# Nanobody mutations against a bacterial methylated-DNA--[protein]-cysteine S-methyltransferase

Target, methylated-DNA--[protein]-cysteine S-methyltransferase: MKKYPPFYQKAWKACMTIPPGQTRSYKWLAARAGNPKAARAAAIAMKNNPFAPLVPCHRVIRSDGSLGGYSGPGGIKRKMRLLRKESQRKKSNQ

Starting nanobody, numbered sequentially along the chain: EVQLVESGGGLVQAGGSLGLSCSASGLNLGIYVTGWYRQAPGKQREFVARINGDGDTKYADTVKGRFTISRDNAKNTVYLQMNSLKPEDTAVYYCSSGLRGYKEYWGQGTLVTVSS

Folding the sequences together gives this model.
């Protein structure tokens, strides 16, 4: 992580705190990374995330519930698949 | 199978209050943006309120200050508390959750009638 900008490092660390089965907005992520006005920079950090799925960028979406123009590594299709998997109630937890 | 079920609708006098619930099965409401929409007879469905994964809320101007949306993650339920009700609030209220523009789930609706 140390070779990346400090804001990216903070954003990725904040992203790691999002539990499975929850999402947070890019606005929330920017605030947790130390710059609440930097939601666009947080989105770019998620797009450029080299640590997926350890840094779970698929759990970050727009405040209005849309995926926006960027969905991070693996594209919008992977993000939808991972979110759908986590959105299932844990009836058959394996 | 995803199901959203609204409850709490009914007849209430103007100035009164009513609480609506939206319970989900097969879908975790903490993941997506969940919202309330309403449709009066002969009118287009309109946005009422939403709550996102952060707990951040948004309201239509027509209900701001009177309605409150909240979520209980443990019960997988979203609520709409409606105060200071007006006849203009009469509508079928729908719960919706999911990814906007991709996969959205809707309940069957619950009727709210506000009499003068």
């Amino acid at each position: 992580m140390k070779k990346y900008p400090p804001f990216y490092q903070k954003a990725w660390k904040a992203c790691m705190t999002i539990p499975p089965g929850q999402t947070r907005s890019y606005k929330w992520l920017a605030a947790r990374a130390g710059n609440p006005k930097a939601a666009r920079a947080a989105a770019i950090a998620m797009k450029n995330n080299p640590f997926a799925p350890l840094v779970p960028c698929h759990r970050v979406i727009r405040s209005d519930g849309s995926l926006g123009g960027y969905s991070g590594p693996g594209g919008i299709k992977r993000k939808m698949r991972l979110l759908r998997k986590e959105s299932q109630r844990k009836k058959s937890n394996q | 199978e995803v199901q959203l079920v609204e409850s709490g609708g009914g007849l209430v006098q103007a100035g009164g209050s009513l609480g609506l619930s939206c319970s989900a099965s097969g879908l975790n409401l903490g993941i997506y943006v969940t919202g309330w929409y309403r449709q009066a007879p002969g009118k287009q469905r309109e946005f009422v309120a939403r709550i996102n994964g952060d707990g951040d809320t948004k309201y239509a101007d027509t209900v701001k200050g009177r309605f409150t949306i909240s979520r209980d993650n443990a019960k997988n339920t979203v609520y709409l508390q409606m105060n200071s009700l007006k006849p203009e609030d009469t509508a079928v209220y729908y719960c919706s959750s999911g990814l906007r523009g991709y996969k959205e789930y809707w309940g069957q609706g619950t009727l709210v009638t506000v009499s003068s």

All structures and binding outcomes here are computed predictions, not measurements.

## Round 1: L27H/G53E/L99F

L27H/G53E/L99F is inferior by the score to the starting design, which is the first baseline. In that design, Leu27 (CDR1) grazes target Ser87 and Arg89, Gly53 (CDR2) hydrogen-bonds through its backbone to target Arg24, and Leu99 (CDR3) rests against target Leu67. The variant cannot be placed reliably, and no single mutation can be blamed.

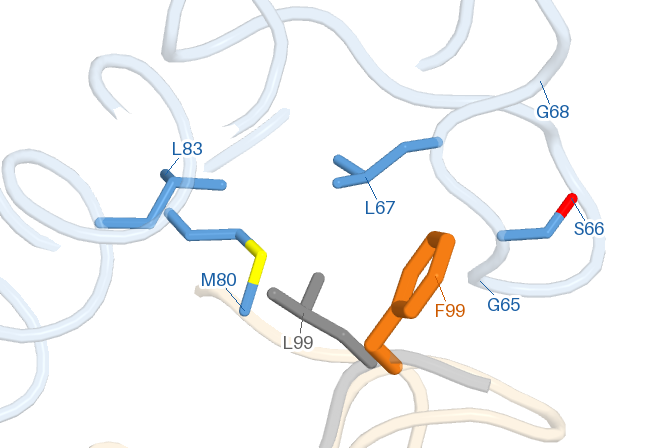
L99F overlaid on the earlier design's pose, with the old side chain gray, the new one orange and target residues, including Leu67, Met80 and Leu83, blue. Throughout, dashed lines are the polar contacts of just the one model drawn; the text follows the consensus of the predictions, so the two can differ.

## Round 2: I31Q/D54N

I31Q/D54N is a predicted loss. The baseline's Ile31 (CDR1) nestles among target Gly21, Gln22, Thr23, Glu86 and Ser87. Its Asp54 (CDR2) lies against target Arg24 and Trp28 and hydrogen-bonds to Ser25. The mutations make one site polar and the other neutral, and either could explain why no dependable pose emerges.

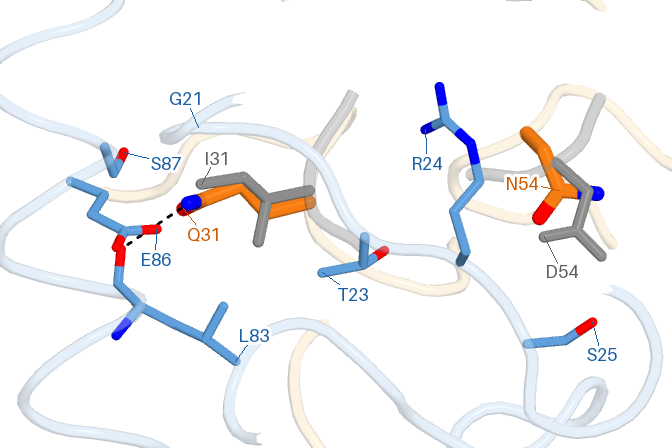
I31Q/D54N with target Thr23, Arg24, Ser25 and Ser87.

## Round 3: G53R

G53R is less likely to bind, by the model, and its position on the target is uncertain. The binder's Gly53 brings its backbone right up to target Arg24. A long cationic side chain probably lacks room there, and it may also be repelled by that arginine.

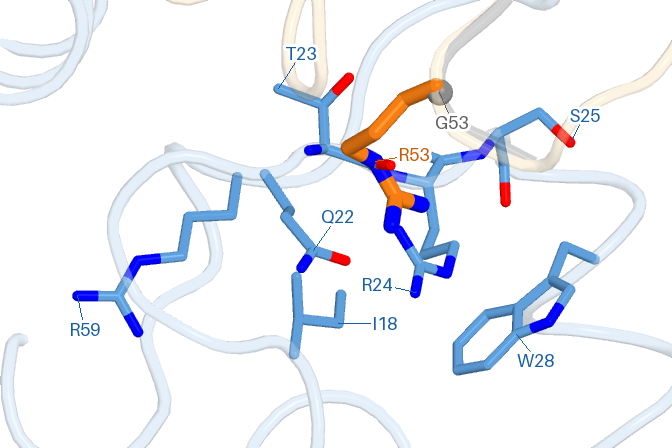
G53R overlaid on the earlier design's pose, near target Thr23, Arg24 and Trp28.

## Round 4: G53T/R100Y/Y102W

G53T/R100Y/Y102W is expected to be a weaker binder. In the baseline's CDR3, Arg100 pairs backbone to backbone with target Gly65 and touches Ser66, while Tyr102 covers target Leu67, Ile76 and Met80. The variant has no trustworthy pose. Replacing the binder's Gly53 is a plausible cause after round 3, but the CDR3 mutations may contribute.

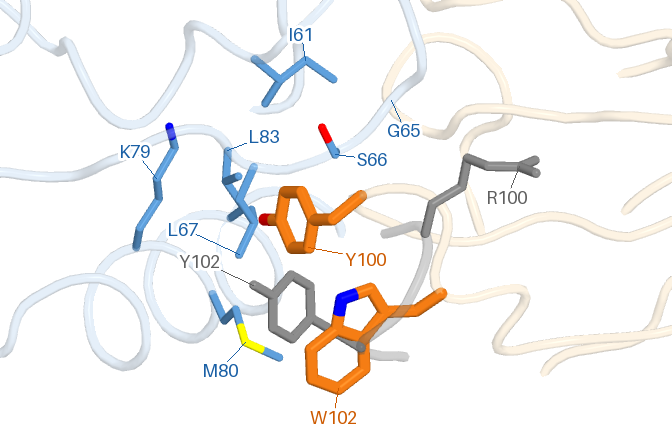
R100Y/Y102W with target Gly65, Ser66, Leu67 and Met80.

## Round 5: G26Y/I31N

By the score, G26Y/I31N is inferior. The binder's Gly26 (CDR1) only brushes target Ser87 and Gln88, whereas its Ile31 is well surrounded. Putting a polar amide in that snug site may be the greater cost, though without a reliable pose this remains a guess.

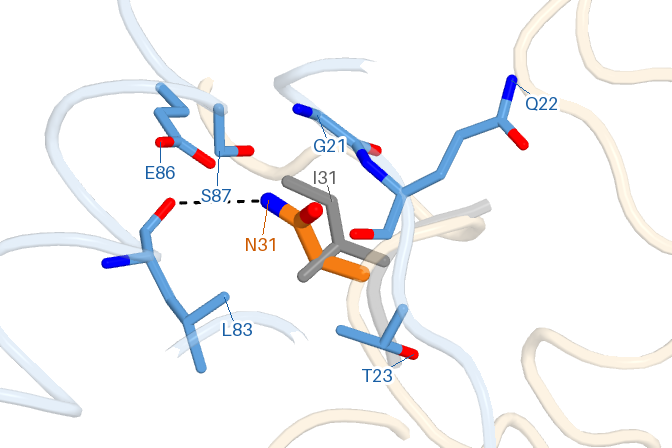
I31N with target Gly21, Thr23, Leu83 and Ser87.

## Round 6: R100K/Y102W

R100K/Y102W is a predicted gain and becomes the baseline. The binder's Lys100 keeps the arginine's contacts with target Gly65 and Ser66 and adds a salt bridge to Asp64. Its Trp102 lays a broader ring on target Leu67 and Met80, although the Ile76 contact goes. Elsewhere, binder Asn28 gains contact with target Gly21, binder Leu99 takes over from Val33 against target Gly65, and binder Arg50 leaves target Asp64. Both the charge pair and the hydrophobic cover could help, and this round cannot separate them.

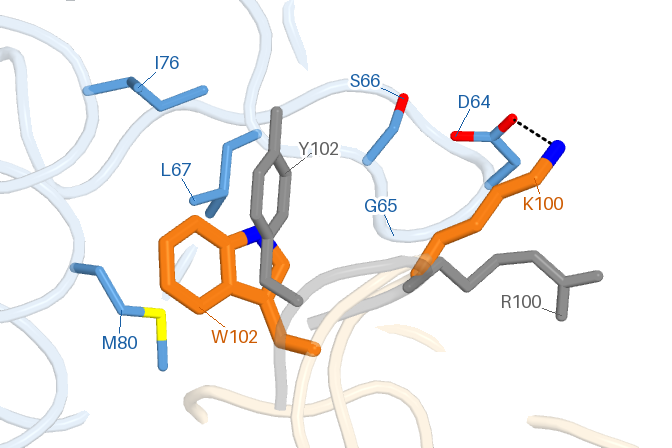
R100K/Y102W with target Asp64, Gly65, Leu67 and Met80.

## Round 7: D54I

D54I is expected to be a much weaker binder, with no credible pose. The binder's Asp54 hydrogen-bonds to both the side chain and the backbone of target Ser25, next to the positive Arg24. Isoleucine offers neither side-chain hydrogen bonding nor charge, which probably removes an anchor.

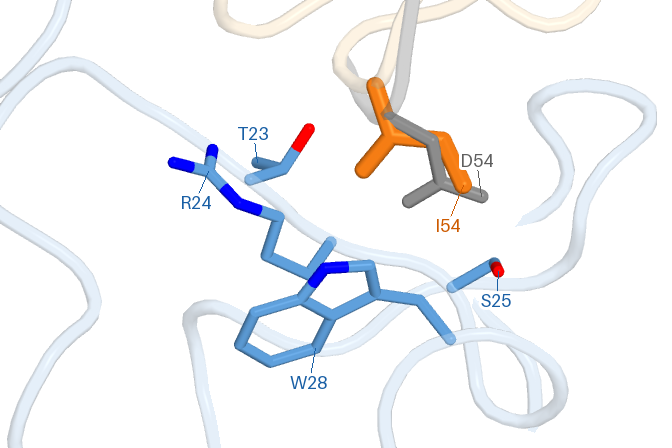
D54I with target Arg24, Ser25 and Trp28.

## Round 8: L99F/K100T

The model rates L99F/K100T less likely to bind. Where the binder's Leu99 touches target Gly65 and Met80, Phe99 reaches a hydrophobic patch of Ile61, Leu67, Met80 and Leu83. Binder Thr100 trades the salt bridge with target Asp64 for a hydrogen bond to its backbone, and binder Tyr32 loses its hydrogen bond to target Ser87. The wider packing may fail to repay the lost charge pair.

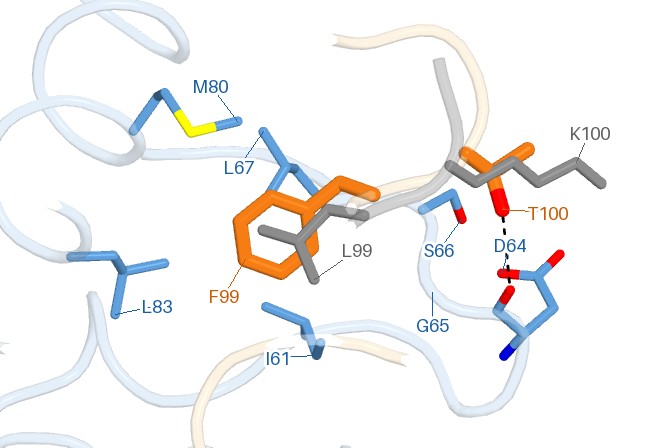
L99F/K100T with target Ile61, Asp64, Leu67, Met80 and Leu83.

## Round 9: L27Q/G53Y

L27Q/G53Y is inferior by the score and cannot be positioned with confidence. The binder's Leu27 has only a glancing contact with target Ser87 to lose. Crowding from a ring at binder position 53, beside target Arg24, seems the likelier cause.

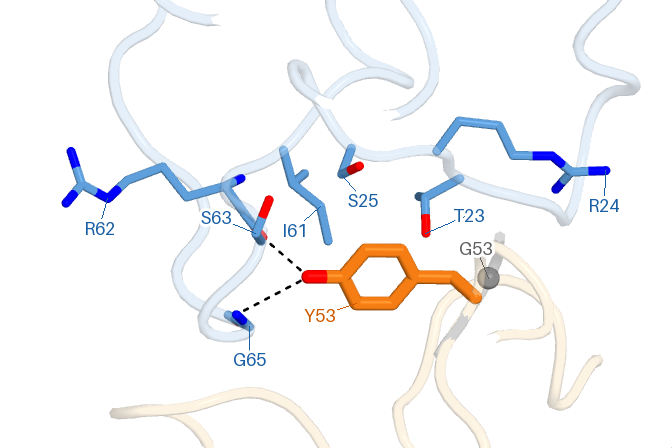
G53Y with target Thr23, Arg24 and Ser25.

## Round 10: N52F

N52F brings a large predicted loss. The baseline's Asn52 (CDR2) hydrogen-bonds to the backbone of target Ser63, and the variant has no settled pose. Phenylalanine cannot make that side-chain bond and may be too bulky beside this target loop.

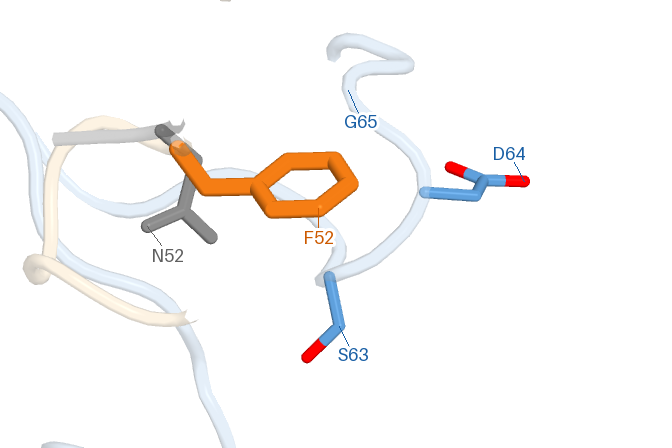
N52F with target Ser63, Asp64 and Gly65.

## Round 11: G30S/D54E

G30S/D54E is far less likely to bind, by the model, and yields no reliable pose. The binder's Gly30 (CDR1) shares a backbone hydrogen bond with target Thr23, and even a small side chain could disturb that close approach. Binder Glu54 keeps the charge but carries it farther out toward target Ser25. Their effects are not separated here.

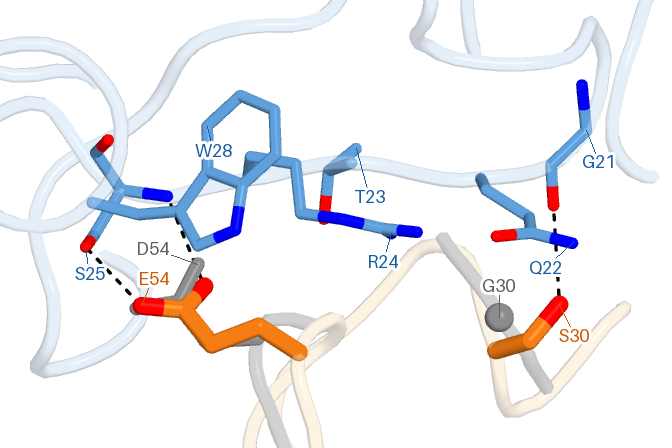
G30S/D54E with target Thr23, Arg24, Ser25 and Trp28.

## Round 12: G30R/D54N

G30R/D54N is far inferior by the score. It adds a large side chain where the binder's Gly30 meets target Thr23, and it removes the binder's negative charge beside target Arg24. Either could undermine this stretch of the interface, but the pose is too uncertain to tell.

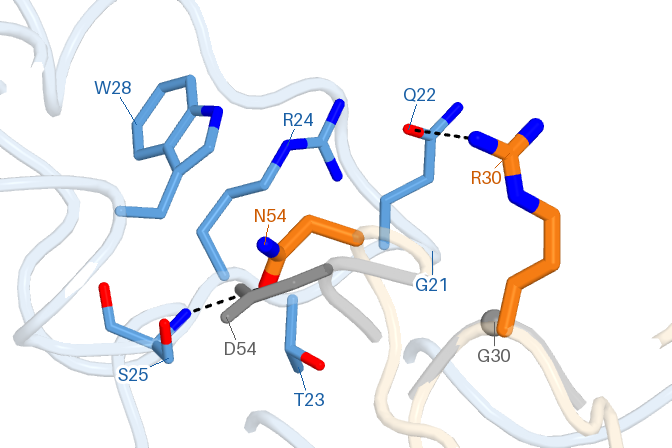
G30R/D54N with target Gly21, Thr23, Arg24 and Ser25.

## Round 13: G26D/D54E

G26D/D54E is a predicted loss. The binder's Glu54 retains the aspartate's contacts with target Arg24, Ser25 and Trp28, while its Asp26 makes no lasting contact. Binder Val33 and Arg50 settle against target Asp64, but CDR1 loosens: Asn28 loses its contact with target Gly21 and its backbone bond to Ser87, and Gly30 loses its bond to target Thr23. Glutamate can therefore fit, though either mutation may pull CDR1 out of place.

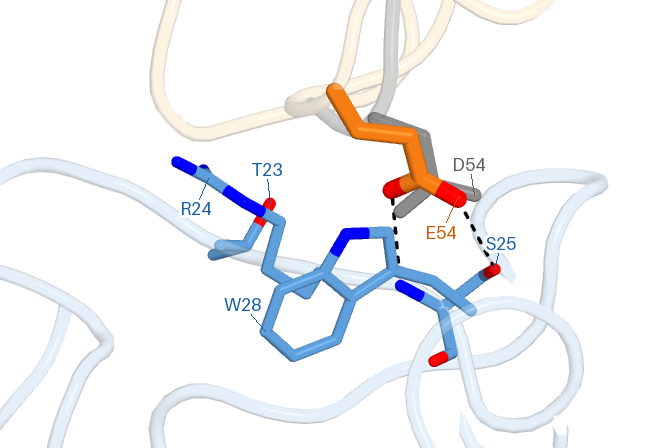
D54E with target Arg24, Ser25 and Trp28.

## Round 14: G26A/L99Y/K100T

G26A/L99Y/K100T is expected to be a weaker binder and has no dependable pose. Binder Ala26 is a small change at the rim. Binder Tyr99 brings a hydroxyl toward the nonpolar surface around target Met80, and binder Thr100 cannot form a salt bridge with target Asp64. Either CDR3 mutation could account for the result.

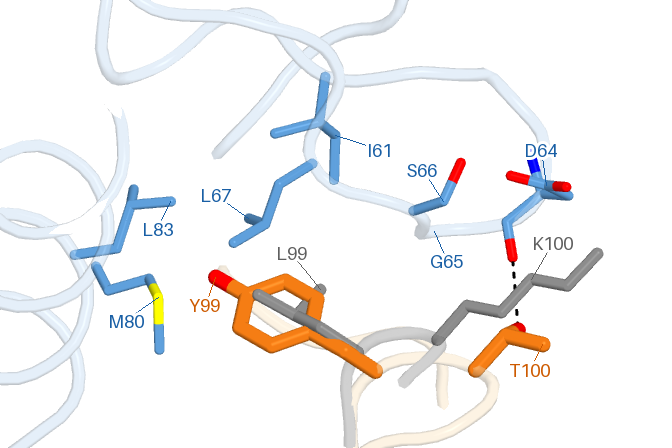
L99Y/K100T with target Asp64, Leu67, Met80 and Leu83.

## Round 15: I31Q/D54Y

By the model, I31Q/D54Y is much less likely to bind. The baseline's Ile31 also reaches target Leu83, a neighbor poorly suited to glutamine, and binder Tyr54 replaces a compact acid with a bulky ring beside target Ser25. With no convincing pose, the loss cannot be divided between them.

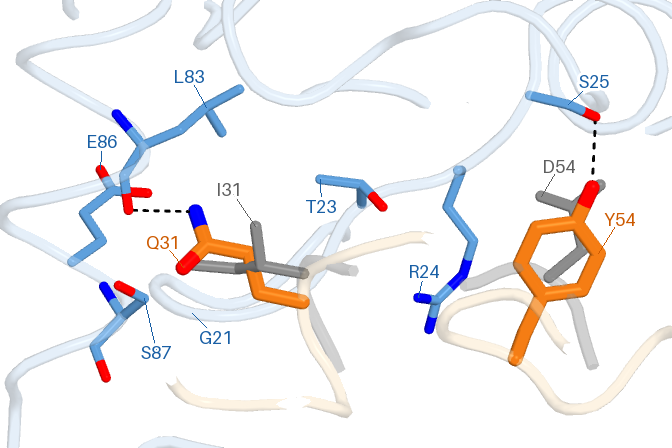
I31Q/D54Y with target Thr23, Arg24, Ser25 and Leu83.

## Round 16: K100Q

K100Q is inferior by the score. The binder's Gln100 preserves the contacts with target Gly65 and Ser66 but lacks the salt bridge to Asp64. Binder Tyr32 also comes away from target Ser87. This single mutation supports the inference that lysine's charge pair matters.

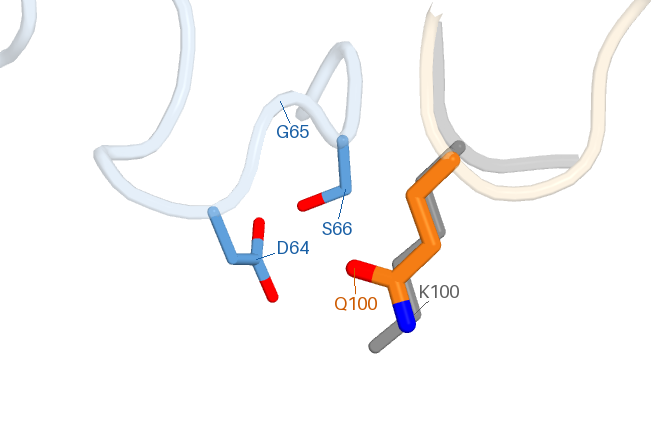
K100Q with target Asp64, Gly65 and Ser66.

## Round 17: Y32D

Y32D is expected to be a stronger binder and is carried forward as the baseline. In CDR1, Tyr32 leans on and hydrogen-bonds to target Ser87, whereas Asp32 forms a salt bridge with Arg84 on the same helix. That charge pair appears to outweigh both the tyrosine's contacts and a lost backbone hydrogen bond from binder Asn28 to target Ser87.

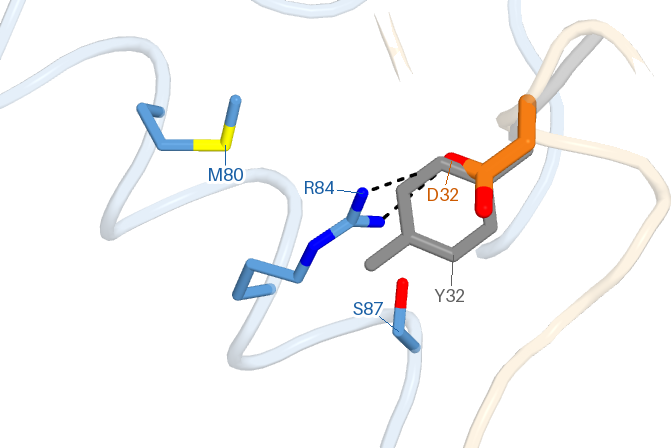
Y32D with target Met80, Arg84 and Ser87.

## Round 18: L29F/I31V/E104Q

L29F/I31V/E104Q is superior by the score and becomes the baseline. The binder's Val31 keeps the isoleucine's backbone bond to target Thr23 and all its packing except against Glu86. Binder Phe29 just grazes target Gly21, where leucine had no steady contact, and position 104 (CDR3) has no steady contact before or after.

Nearby, binder Leu27 settles on target Ser87, while binder Asn28 trades packing against target Gly21 and Ser87 for contact with Lys91 and a hydrogen bond to the Arg89 backbone. A better-seated CDR1 may explain the gain, but no one mutation can be credited.

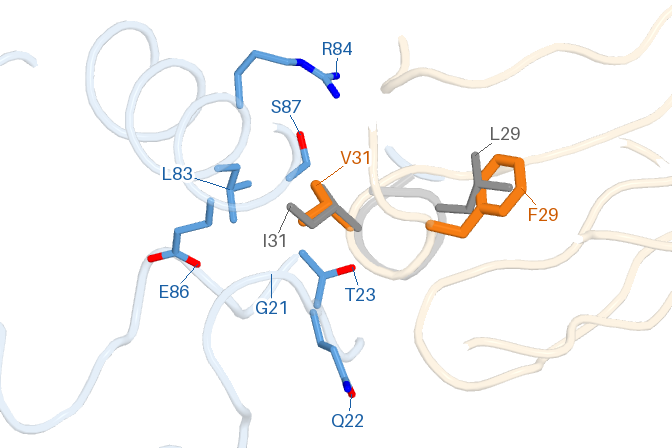
L29F/I31V with target Gly21, Thr23, Leu83 and Ser87.

## Round 19: V33Y/G53Y/D54E

V33Y/G53Y/D54E is a large predicted loss, with no reliable pose. The binder's Val33 (CDR1) only skims target Asp64 and Gly65. All three mutations add bulk, two of them where CDR2 meets target Arg24 and Ser25, so crowding is a reasonable but unproven explanation.

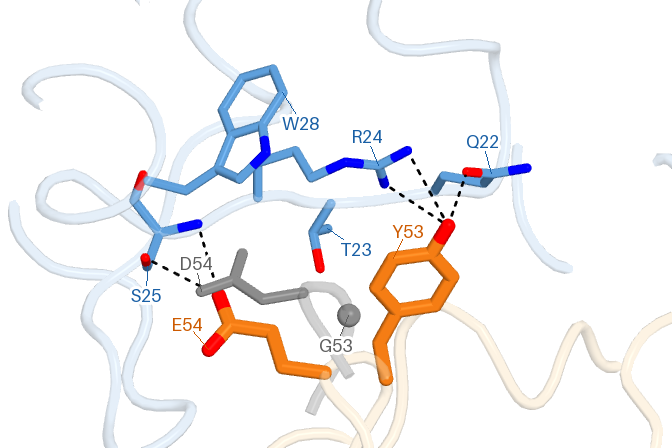
G53Y/D54E with target Arg24, Ser25 and Trp28.

## The best design and what the target wants

The best design comes from round 18 and carries L29F/I31V/Y32D/R100K/Y102W/E104Q. It is far superior to the start by the score, and its predicted interface is moderately confident.

Final nanobody: EVQLVESGGGLVQAGGSLGLSCSASGLNFGVDVTGWYRQAPGKQREFVARINGDGDTKYADTVKGRFTISRDNAKNTVYLQMNSLKPEDTAVYYCSSGLKGWKQYWGQGTLVTVSS

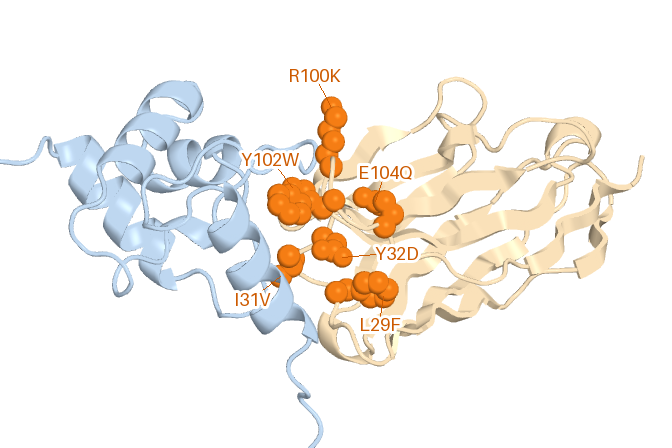
The whole final complex, with the target pale blue, the binder pale orange and the side chains that differ from the start as orange spheres.

The predictions favor a close backbone fit along target Thr23 and Arg24, supplied by the binder's Gly30, a compact hydrophobic residue such as Val31, and Gly53. They also favor short polar side chains in CDR2: Asp54 for target Ser25, and Asn52 for the backbone of target Ser63.

Two complementary charges are preferred, binder Asp32 facing target Arg84 and binder Lys100 facing target Asp64. The binder's Leu99 and Trp102 give nonpolar cover to target Leu67 and Met80, although tryptophan's own contribution is never isolated.

The clearest things to avoid, by the model, are hydrophobic replacements for binder Asn52 or Asp54, arginine at binder position 53 and a neutral residue at 100. Other substitutions at binder positions 26, 30, 53 and 54, polar amides at 31 and aromatic rings at 99 also appear only in predicted losses, but always alongside other mutations, so the case against them is less firm.